The starting design is a helical minibinder of 65 residues, set against a PF08876 domain protein from Coriobacteriales. Every structure and every effect on binding described here comes from computer prediction, not from experiment.

Target sequence: MSRTEKEMQESRQVPLTDFYLPALRDIPDVGLLLEQTCRLINGYLDPLGSVRLTPSMISNYVKQDIIDRPIKKLYYRNHVCDLIFVAIAKTVLQLDDIRSLLELQRAQYTREVAYQSFIELFSAAIKGTESISIDEDSELRQLLCELVSCCANQIHLEQRIRFILDKQSQGESA

Starting binder: SLEVVLFFLGKKDREATRRAYRDAGGDINAALRVLRKIERRKARTNPNVGRIILRFIRSVEAAQQ

This is the structural model for those sequences.
């Protein structure tokens, strides 16, 4: 069996080397209902496995002032950006710390800068390429680099556990 | 945007790029000239940052076509 065939048999998901999150401009800004927002975001998050949102989680984040309130029940681009950040950061941070971190980012950066830099950092970390280091003595930027590394490591660990369990199940039934 | 790229740069490089942009009255091409110099240095020492810079340069150039 070829090396490529074996790799495909061992994973039924998009390889994390091909993982991507939408650029800000590719996120719809037409106003989405709660269920539509949840489905959109989970479509992007699906390759990560256990990183998912439910409508009740999103409603709770609004209630806890982590995410801005929807406008007449509609979620826009900025809501989607913040929700993607929360969903990934939640793998390693408590919600209170996520709220504090979002507040720190908003004090220093626009949502565009905060979101775009986050997806660059996270994409590099999750793909297993060289980590992005920043030569700056900014505590917030260093913290964000560390956060995405922790998130990526947590997700990779979960994927490795799943891979081992699936391989054991397939090996016994073959 | 330019500010996203600047997020990944050290203080001296950010200020040099912002200064060029401001001094040219917001002409992005002045910022690109500085970023090209930075990218050449970064391509060897921090390839991920170099790729981020290059992608931005290419996207601006494509938009100017």
């Amino acid at each position: 069996m070829s090396r490529t065939e074996k790799e495909m048999q061992e994973s039924r998901q998009v390889p994390l080397t091909d993982f991507y999150l939408p650029a800000l401009r590719d996120i719809p800004d037409v106003g989405l209902l709660l269920e539509q927002t949840c489905r959109l975001i989970n479509g992007y998050l699906d390759p990560l496995g256990s990183v998912r949102l439910t409508p009740s989680m999103i409603s709770n984040y609004v209630k806890q002032d982590i995410i801005d309130r929807p406008i007449k029940k509609l979620y826009y681009r900025n809501h989607v950006c913040d929700l993607i950040f929360v969903a990934i950061a939640k793998t390693v941070l408590q919600l209170d710390d996520i709220r504090s971190l979002l507040e720190l980012q908003r004090a220093q950066y626009t949502r565009e800068v905060a979101y775009q830099s986050f997806i660059e950092l996270f994409s590099a970390a999750i793909k297993g390429t060289e980590s992005i280091s920043i030569d700056e003595d900014s505590e917030l930027r260093q913290l964000l680099c560390e956060l995405v590394s922790c998130c990526a490591n947590q997700i990779h660990l979960e994927q490795r556990i799943r891979f081992i369990l699936d391989k054991q199940s397939q090996g016994e039934s073959a | 945007s330019l500010e996203v790229v600047l997020f990944f740069l050290g203080k001296k490089d950010r200020e040099a790029t912002r200064r060029a942009y401001r001094d040219a009255g917001g002409d992005i091409n002045a910022a690109l000239r500085v970023l090209r110099k930075i990218e050449r240095r970064k391509a060897r020492t921090n390839p991920n940052v170099g790729r981020i810079i290059l992608r931005f340069i290419r996207s601006v150039e494509a938009a100017q076509q």

The binder's first helix lays V4, F7 and F8 against the target. F7 sits among target Y109, V113, S117, I134, R141 and L144, and F8 meets target S117, E120, L121, I132 and I134. Binder K11, R14, K42, N46 and N48 make polar contacts along the target loop around E130 to E136, while binder R55 forms a salt bridge with target E120.

## Step 1: L9R and R14L

If L9R and R14L are introduced, binding is predicted to weaken sharply. The variant cannot be placed reliably on the target. Binder L9, in a loop, only grazes target I134, while R14 in helix 2 pairs with target E136 and lies near the like-charged R141. Leucine cannot keep that salt bridge, but either mutation could be responsible.

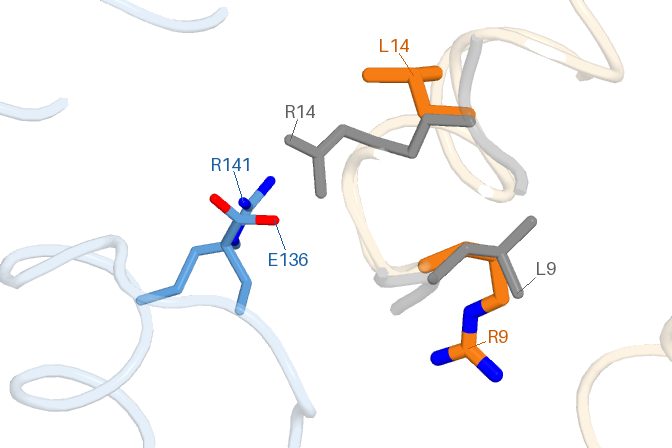
L9R and R14L overlaid on the incumbent's pose near target E136 and R141, with old side chains gray, new ones orange and target residues blue. In every panel, a dashed line is a polar contact in that particular model; the discussion ignores those that don't recur across predictions.

## Step 2: F7M

Our model estimates that F7M greatly diminishes binding. It finds no dependable arrangement for the complex. Methionine is hydrophobic but slender and flexible, which suggests that the site lined by target Y109, V113, I134 and L144 needs the broad, rigid face of a ring.

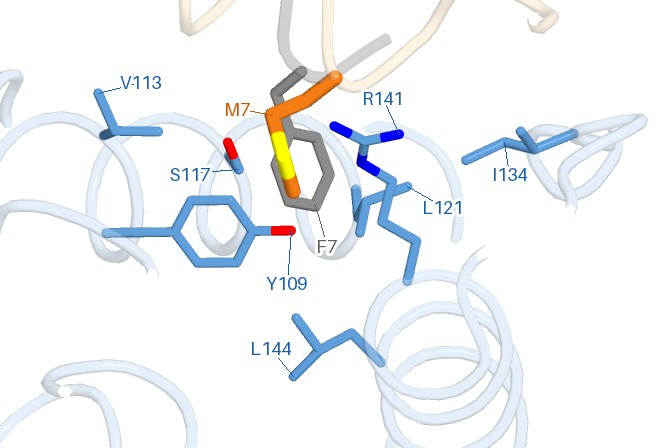
F7M among target Y109, V113, S117, L121, I134, R141 and L144.

## Step 3: F7Y and K11S

Under F7Y and K11S, predicted affinity holds about steady. Tyrosine keeps the contacts of F7 except that with target L144, consistent with a site that accepts a similar ring. In helix 2, the backbone hydrogen bond from K11 to target E136 gives way to one from S11 to target D137, and binder R14 loses its salt bridge to E136. The starting design remains the incumbent, the best so far.

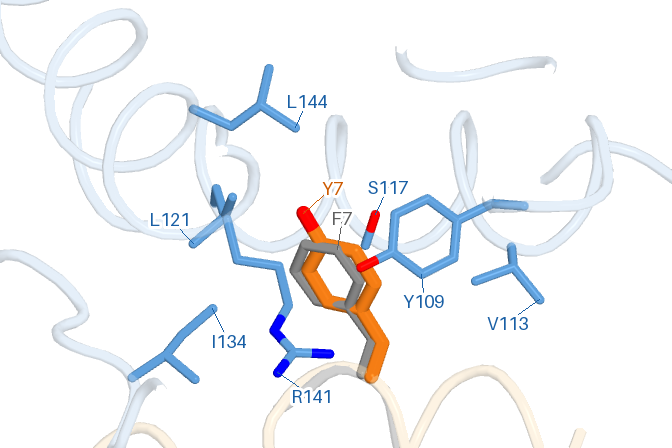
F7Y among target Y109, V113, S117, L121, I134, R141 and L144.

## Step 4: G10W and N46R

According to the structural model, G10W with N46R strongly decreases binding. The binder's position becomes uncertain. Both residues lie in binder loops, where G10 brushes target E136 and N46 hydrogen-bonds to target S133, including its backbone. Tryptophan may strain a turn that suits glycine, or arginine may be too long to replace those bonds; the two effects cannot be separated.

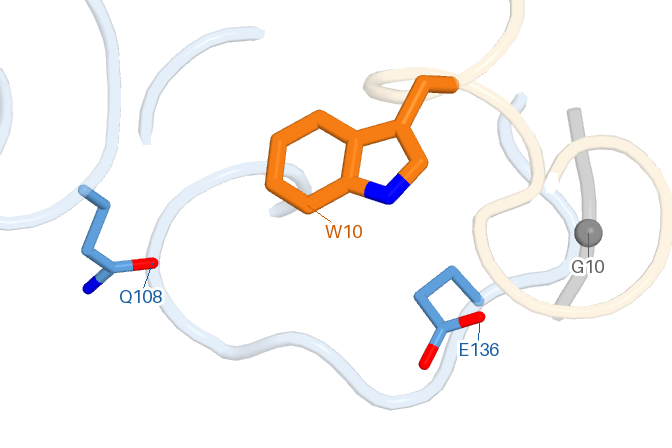
G10W overlaid on the incumbent's pose, near target Q108 and E136.

## Step 5: F7I and I52H

With F7I and I52H in the binder, binding is expected to be much weaker. No trustworthy complex emerges. Branched isoleucine probably fills the site of F7 poorly. Histidine also brings polarity to helix 4, where I52 lightly touches target E120 and I132, so the loss cannot be assigned to position 7 alone.

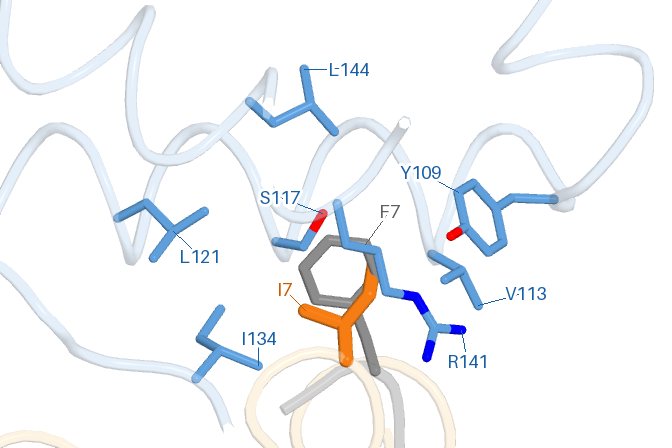
F7I among target Y109, V113, S117, L121, I134, R141 and L144.

## Step 6: F8W and L9W

The model estimates that F8W with L9W cuts binding substantially. It cannot settle on how the partners meet. Binder F8 already nestles against target L121, I132 and I134, with L9 at the fringe. Two bulky indole rings may overcrowd this region, though neither is tested alone.

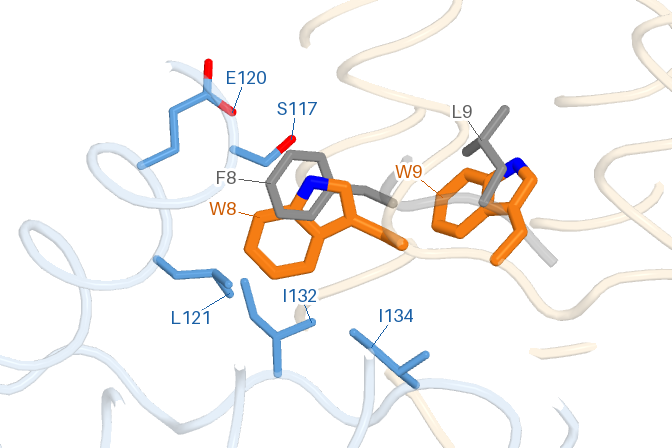
F8W and L9W beside target S117, E120, L121, I132 and I134.

## Step 7: E3I and R55N

Under E3I and R55N, computed affinity falls steeply. The binding geometry is left unresolved. Binder E3 in helix 1 has only a glancing contact with target V113, while R55 in helix 4 pairs with target E120. Both mutations remove a charge, and this step cannot show which matters.

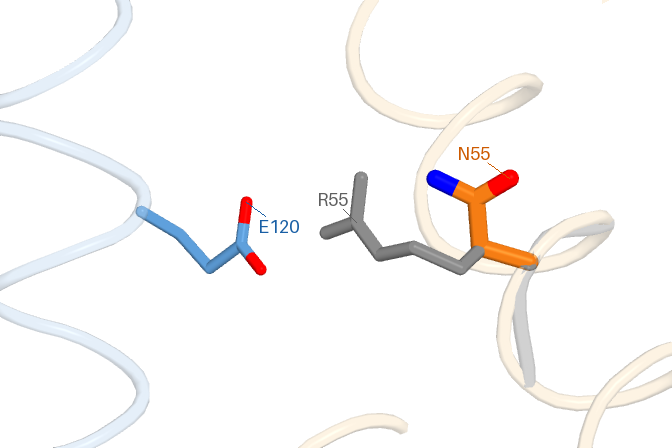
R55N overlaid on the incumbent's pose, near target E120.

## Step 8: F7D and G10K

According to the model, F7D with G10K severely decreases binding. Again there is no reliable placement. Aspartate puts a small, charged group where the ring of F7 meets largely nonpolar surface, a likely penalty even with target R141 nearby. Losing glycine from the binder loop beside target E136 may add to the cost.

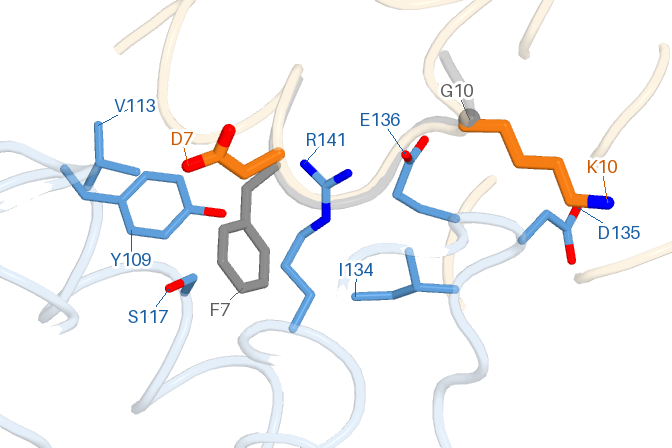
F7D and G10K overlaid on the incumbent's pose, with target Y109, V113, S117, I134, D135, E136 and R141.

## Step 9: N48Y and V49Q

If N48Y and V49Q are introduced, binding is predicted to improve greatly. At position 48 in helix 4, asparagine hydrogen-bonds to the backbone of target E130 and rests against I132. Tyrosine gives up that bond but spreads across target L121, A124, E130, I132 and S133. Its neighbor remains peripheral: V49 skims target I132 and S133, and Q49 skims D135.

The ring plausibly extends the nonpolar interface begun by binder F8, which also meets target L121, although the gain belongs to the pair. Both mutations are carried forward in the new incumbent.

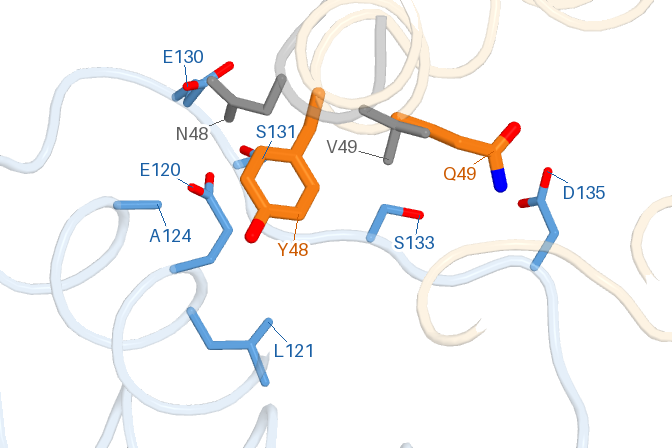
N48Y and V49Q with target E120, L121, A124, E130, S131, S133 and D135.

## Step 10: F7H

Our model estimates that F7H greatly diminishes binding. Histidine still touches target Y109, V113, S117 and R141, but loses L121, I134 and L144, all of which F7 reaches in the incumbent. Aromatic character alone seems insufficient, as this smaller, more polar ring leaves the aliphatic side of the site unengaged.

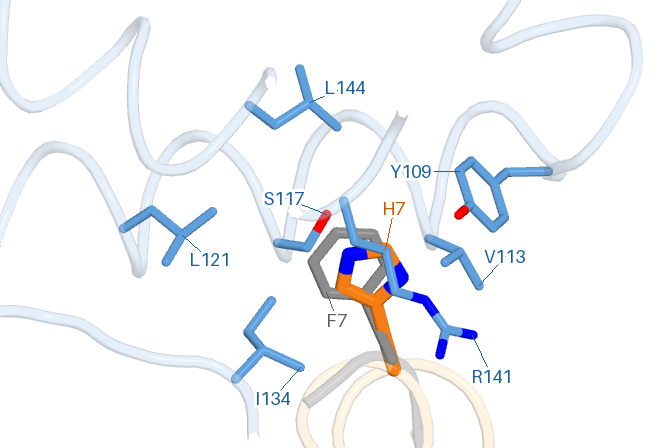
F7H among target Y109, V113, S117, L121, I134, R141 and L144.

## Step 11: S59E

Under S59E, predicted affinity stays about level. Neither serine nor glutamate at this helix 4 position makes lasting contact with the target. Elsewhere, binder S1 loses its hydrogen bond to target E112 at no evident cost. The mutation is not kept.

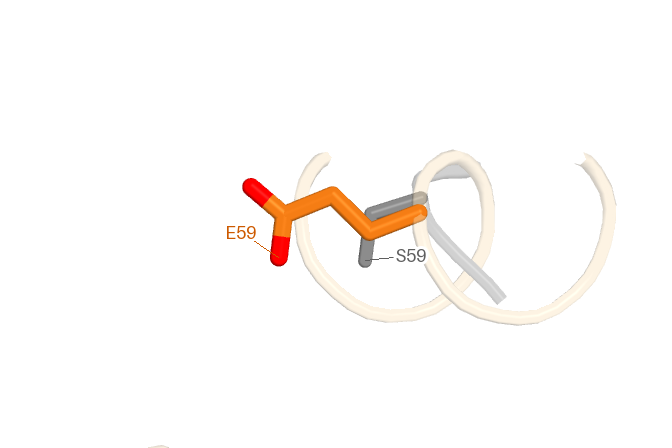
S59E, with no target residue close enough to be drawn.

## Step 12: K42N and R55Y

According to the structural model, K42N with R55Y leaves binding essentially unaffected. Two salt bridges disappear, from K42 in helix 3 to target D135 and from R55 to target E120, and neither replacement engages the target. Such ion pairs may be worth little when water competes for the charges, though opposing effects could also cancel. The incumbent stands.

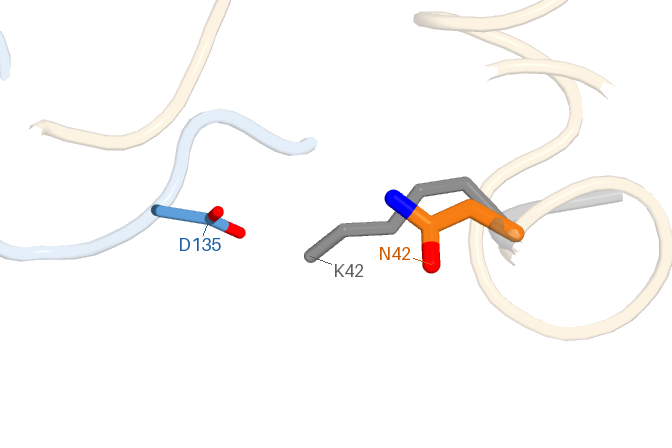
K42N near target D135.

## Step 13: I52N

If I52N is introduced, binding is expected to weaken drastically. The model no longer places the binder with confidence. In the incumbent, I52 lies against target E120, a modest contact that hardly explains so large a loss. Isoleucine may also support helix 4 against the rest of the binder, a role poorly suited to polar asparagine or to the histidine of step 5.

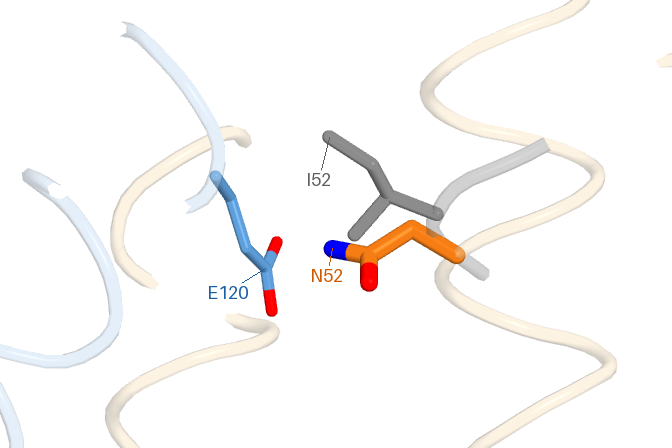
I52N near target E120.

## Step 14: R55N

Our model estimates that R55N boosts binding. The salt bridge to target E120 goes and asparagine forms no persistent contact in its place, so the contacts at this position do not explain the gain. The variant becomes the incumbent.

The same mutation is part of the large predicted loss in step 7. There it comes with E3I and without Y48 and Q49, so either the accompanying mutation or the different background could account for the contrast.

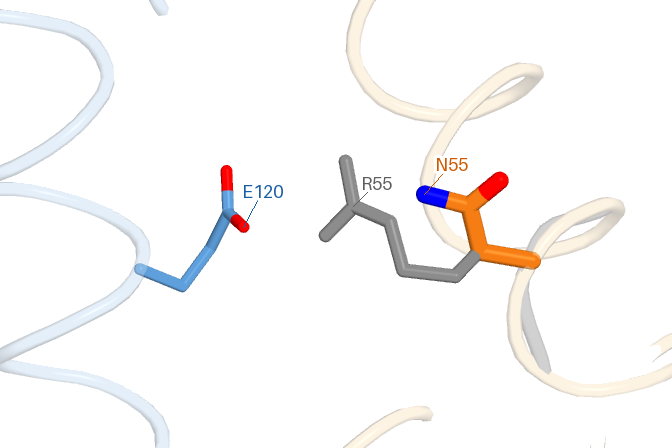
R55N near target E120.

## Step 15: R33A and S59E

Under R33A and S59E, computed affinity hardly moves. Position 33 in helix 3 and position 59 stay clear of the target before and after. Binder N46 gains a hydrogen bond to target S133, without apparent benefit, and neither mutation is retained.

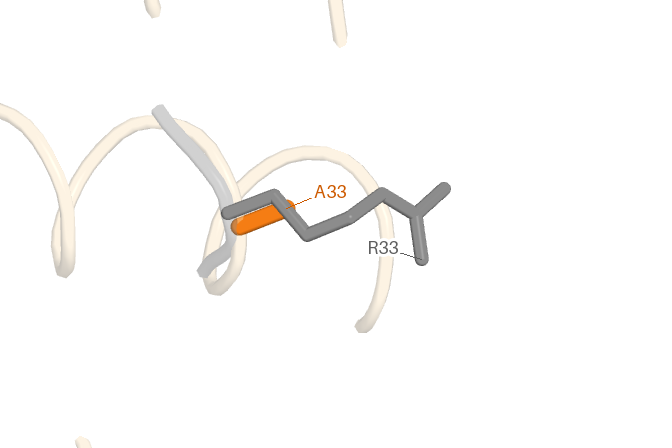
R33A, with no target residue close enough to be drawn.

## Step 16: S59E

According to the model, S59E alone, now in the incumbent carrying N55, leaves binding much as it is. As in step 11, neither side chain engages the target, which probably explains why the added charge matters so little. Serine stays.

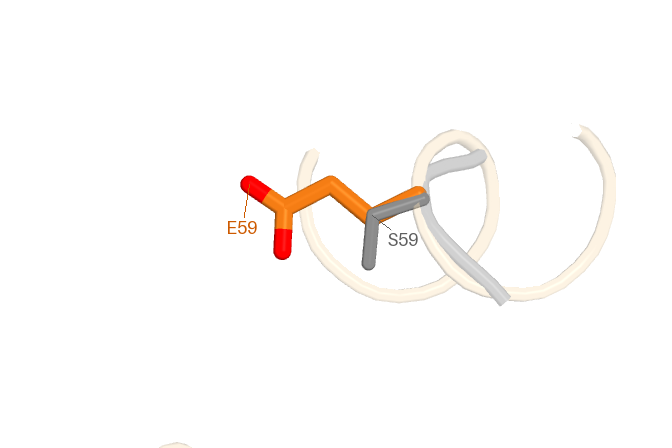
S59E, shown without target residues because none lies close enough.

## Step 17: E15D and R33A

If E15D and R33A are introduced, binding is predicted to stay about the same. Neither position 15 in helix 2 nor position 33 has a sustained target contact in either form. Binder N46 gains a hydrogen bond to target S133, while F7 loses touch with target I134 and Q49 loses the hydrogen bond it makes to target D135 in the incumbent. These shifts have no clear net effect, and the incumbent stands.

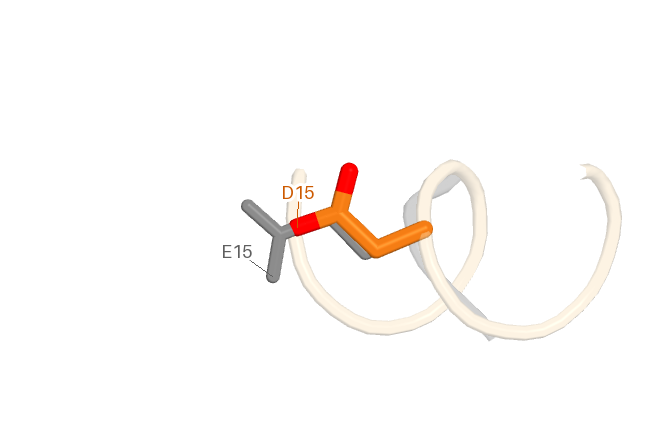
E15D, with no target residue close enough to be drawn.

## The final design and what the target favors

The best design overall is that of step 14, carrying N48Y, V49Q and R55N. Its interface is modelled with confidence, and it is predicted to bind far better than the starting design.

Final binder: SLEVVLFFLGKKDREATRRAYRDAGGDINAALRVLRKIERRKARTNPYQGRIILNFIRSVEAAQQ

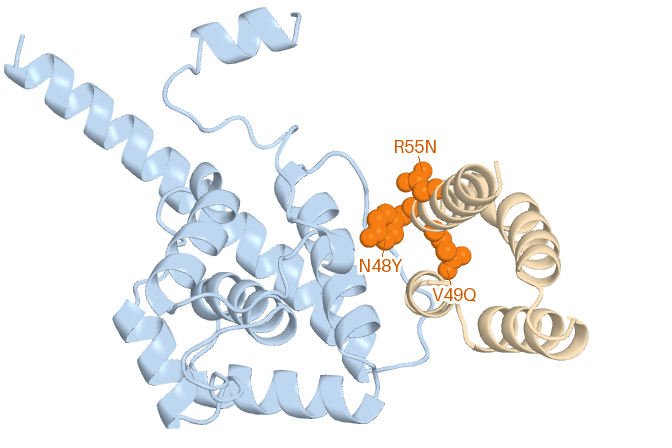
The final complex, with the target pale blue, the binder pale orange and the side chains that differ from the start as orange spheres.

The predictions favor an interface built on aromatic rings at binder positions 7, 8 and 48. Position 7 suits phenylalanine, facing target Y109, V113, L121, I134 and L144, and tyrosine is tolerated there alongside K11S. F8 covers target L121 and I134, with V4 nearby against V113. Y48, introduced together with Q49, covers target L121, A124 and I132, and in the final model also hydrogen-bonds to E120. Position 52 favors nonpolar isoleucine over asparagine.

Polar binder residues line the acidic rim: R14 pairs with target D137, K42 and Q49 meet D135, and R51 pairs with E120 and E130. Yet a salt bridge does not guarantee a predicted benefit. With Y48 and Q49 present, position 55 does better with neutral asparagine than with arginine. Positions 15, 33 and 59 appear indifferent to the changes tried.

The predictions argue most directly against methionine or histidine at position 7 and asparagine at 52. On the weaker evidence of paired mutations, they also discourage isoleucine or aspartate at 7, and bulky or charged replacements at positions 8 to 10.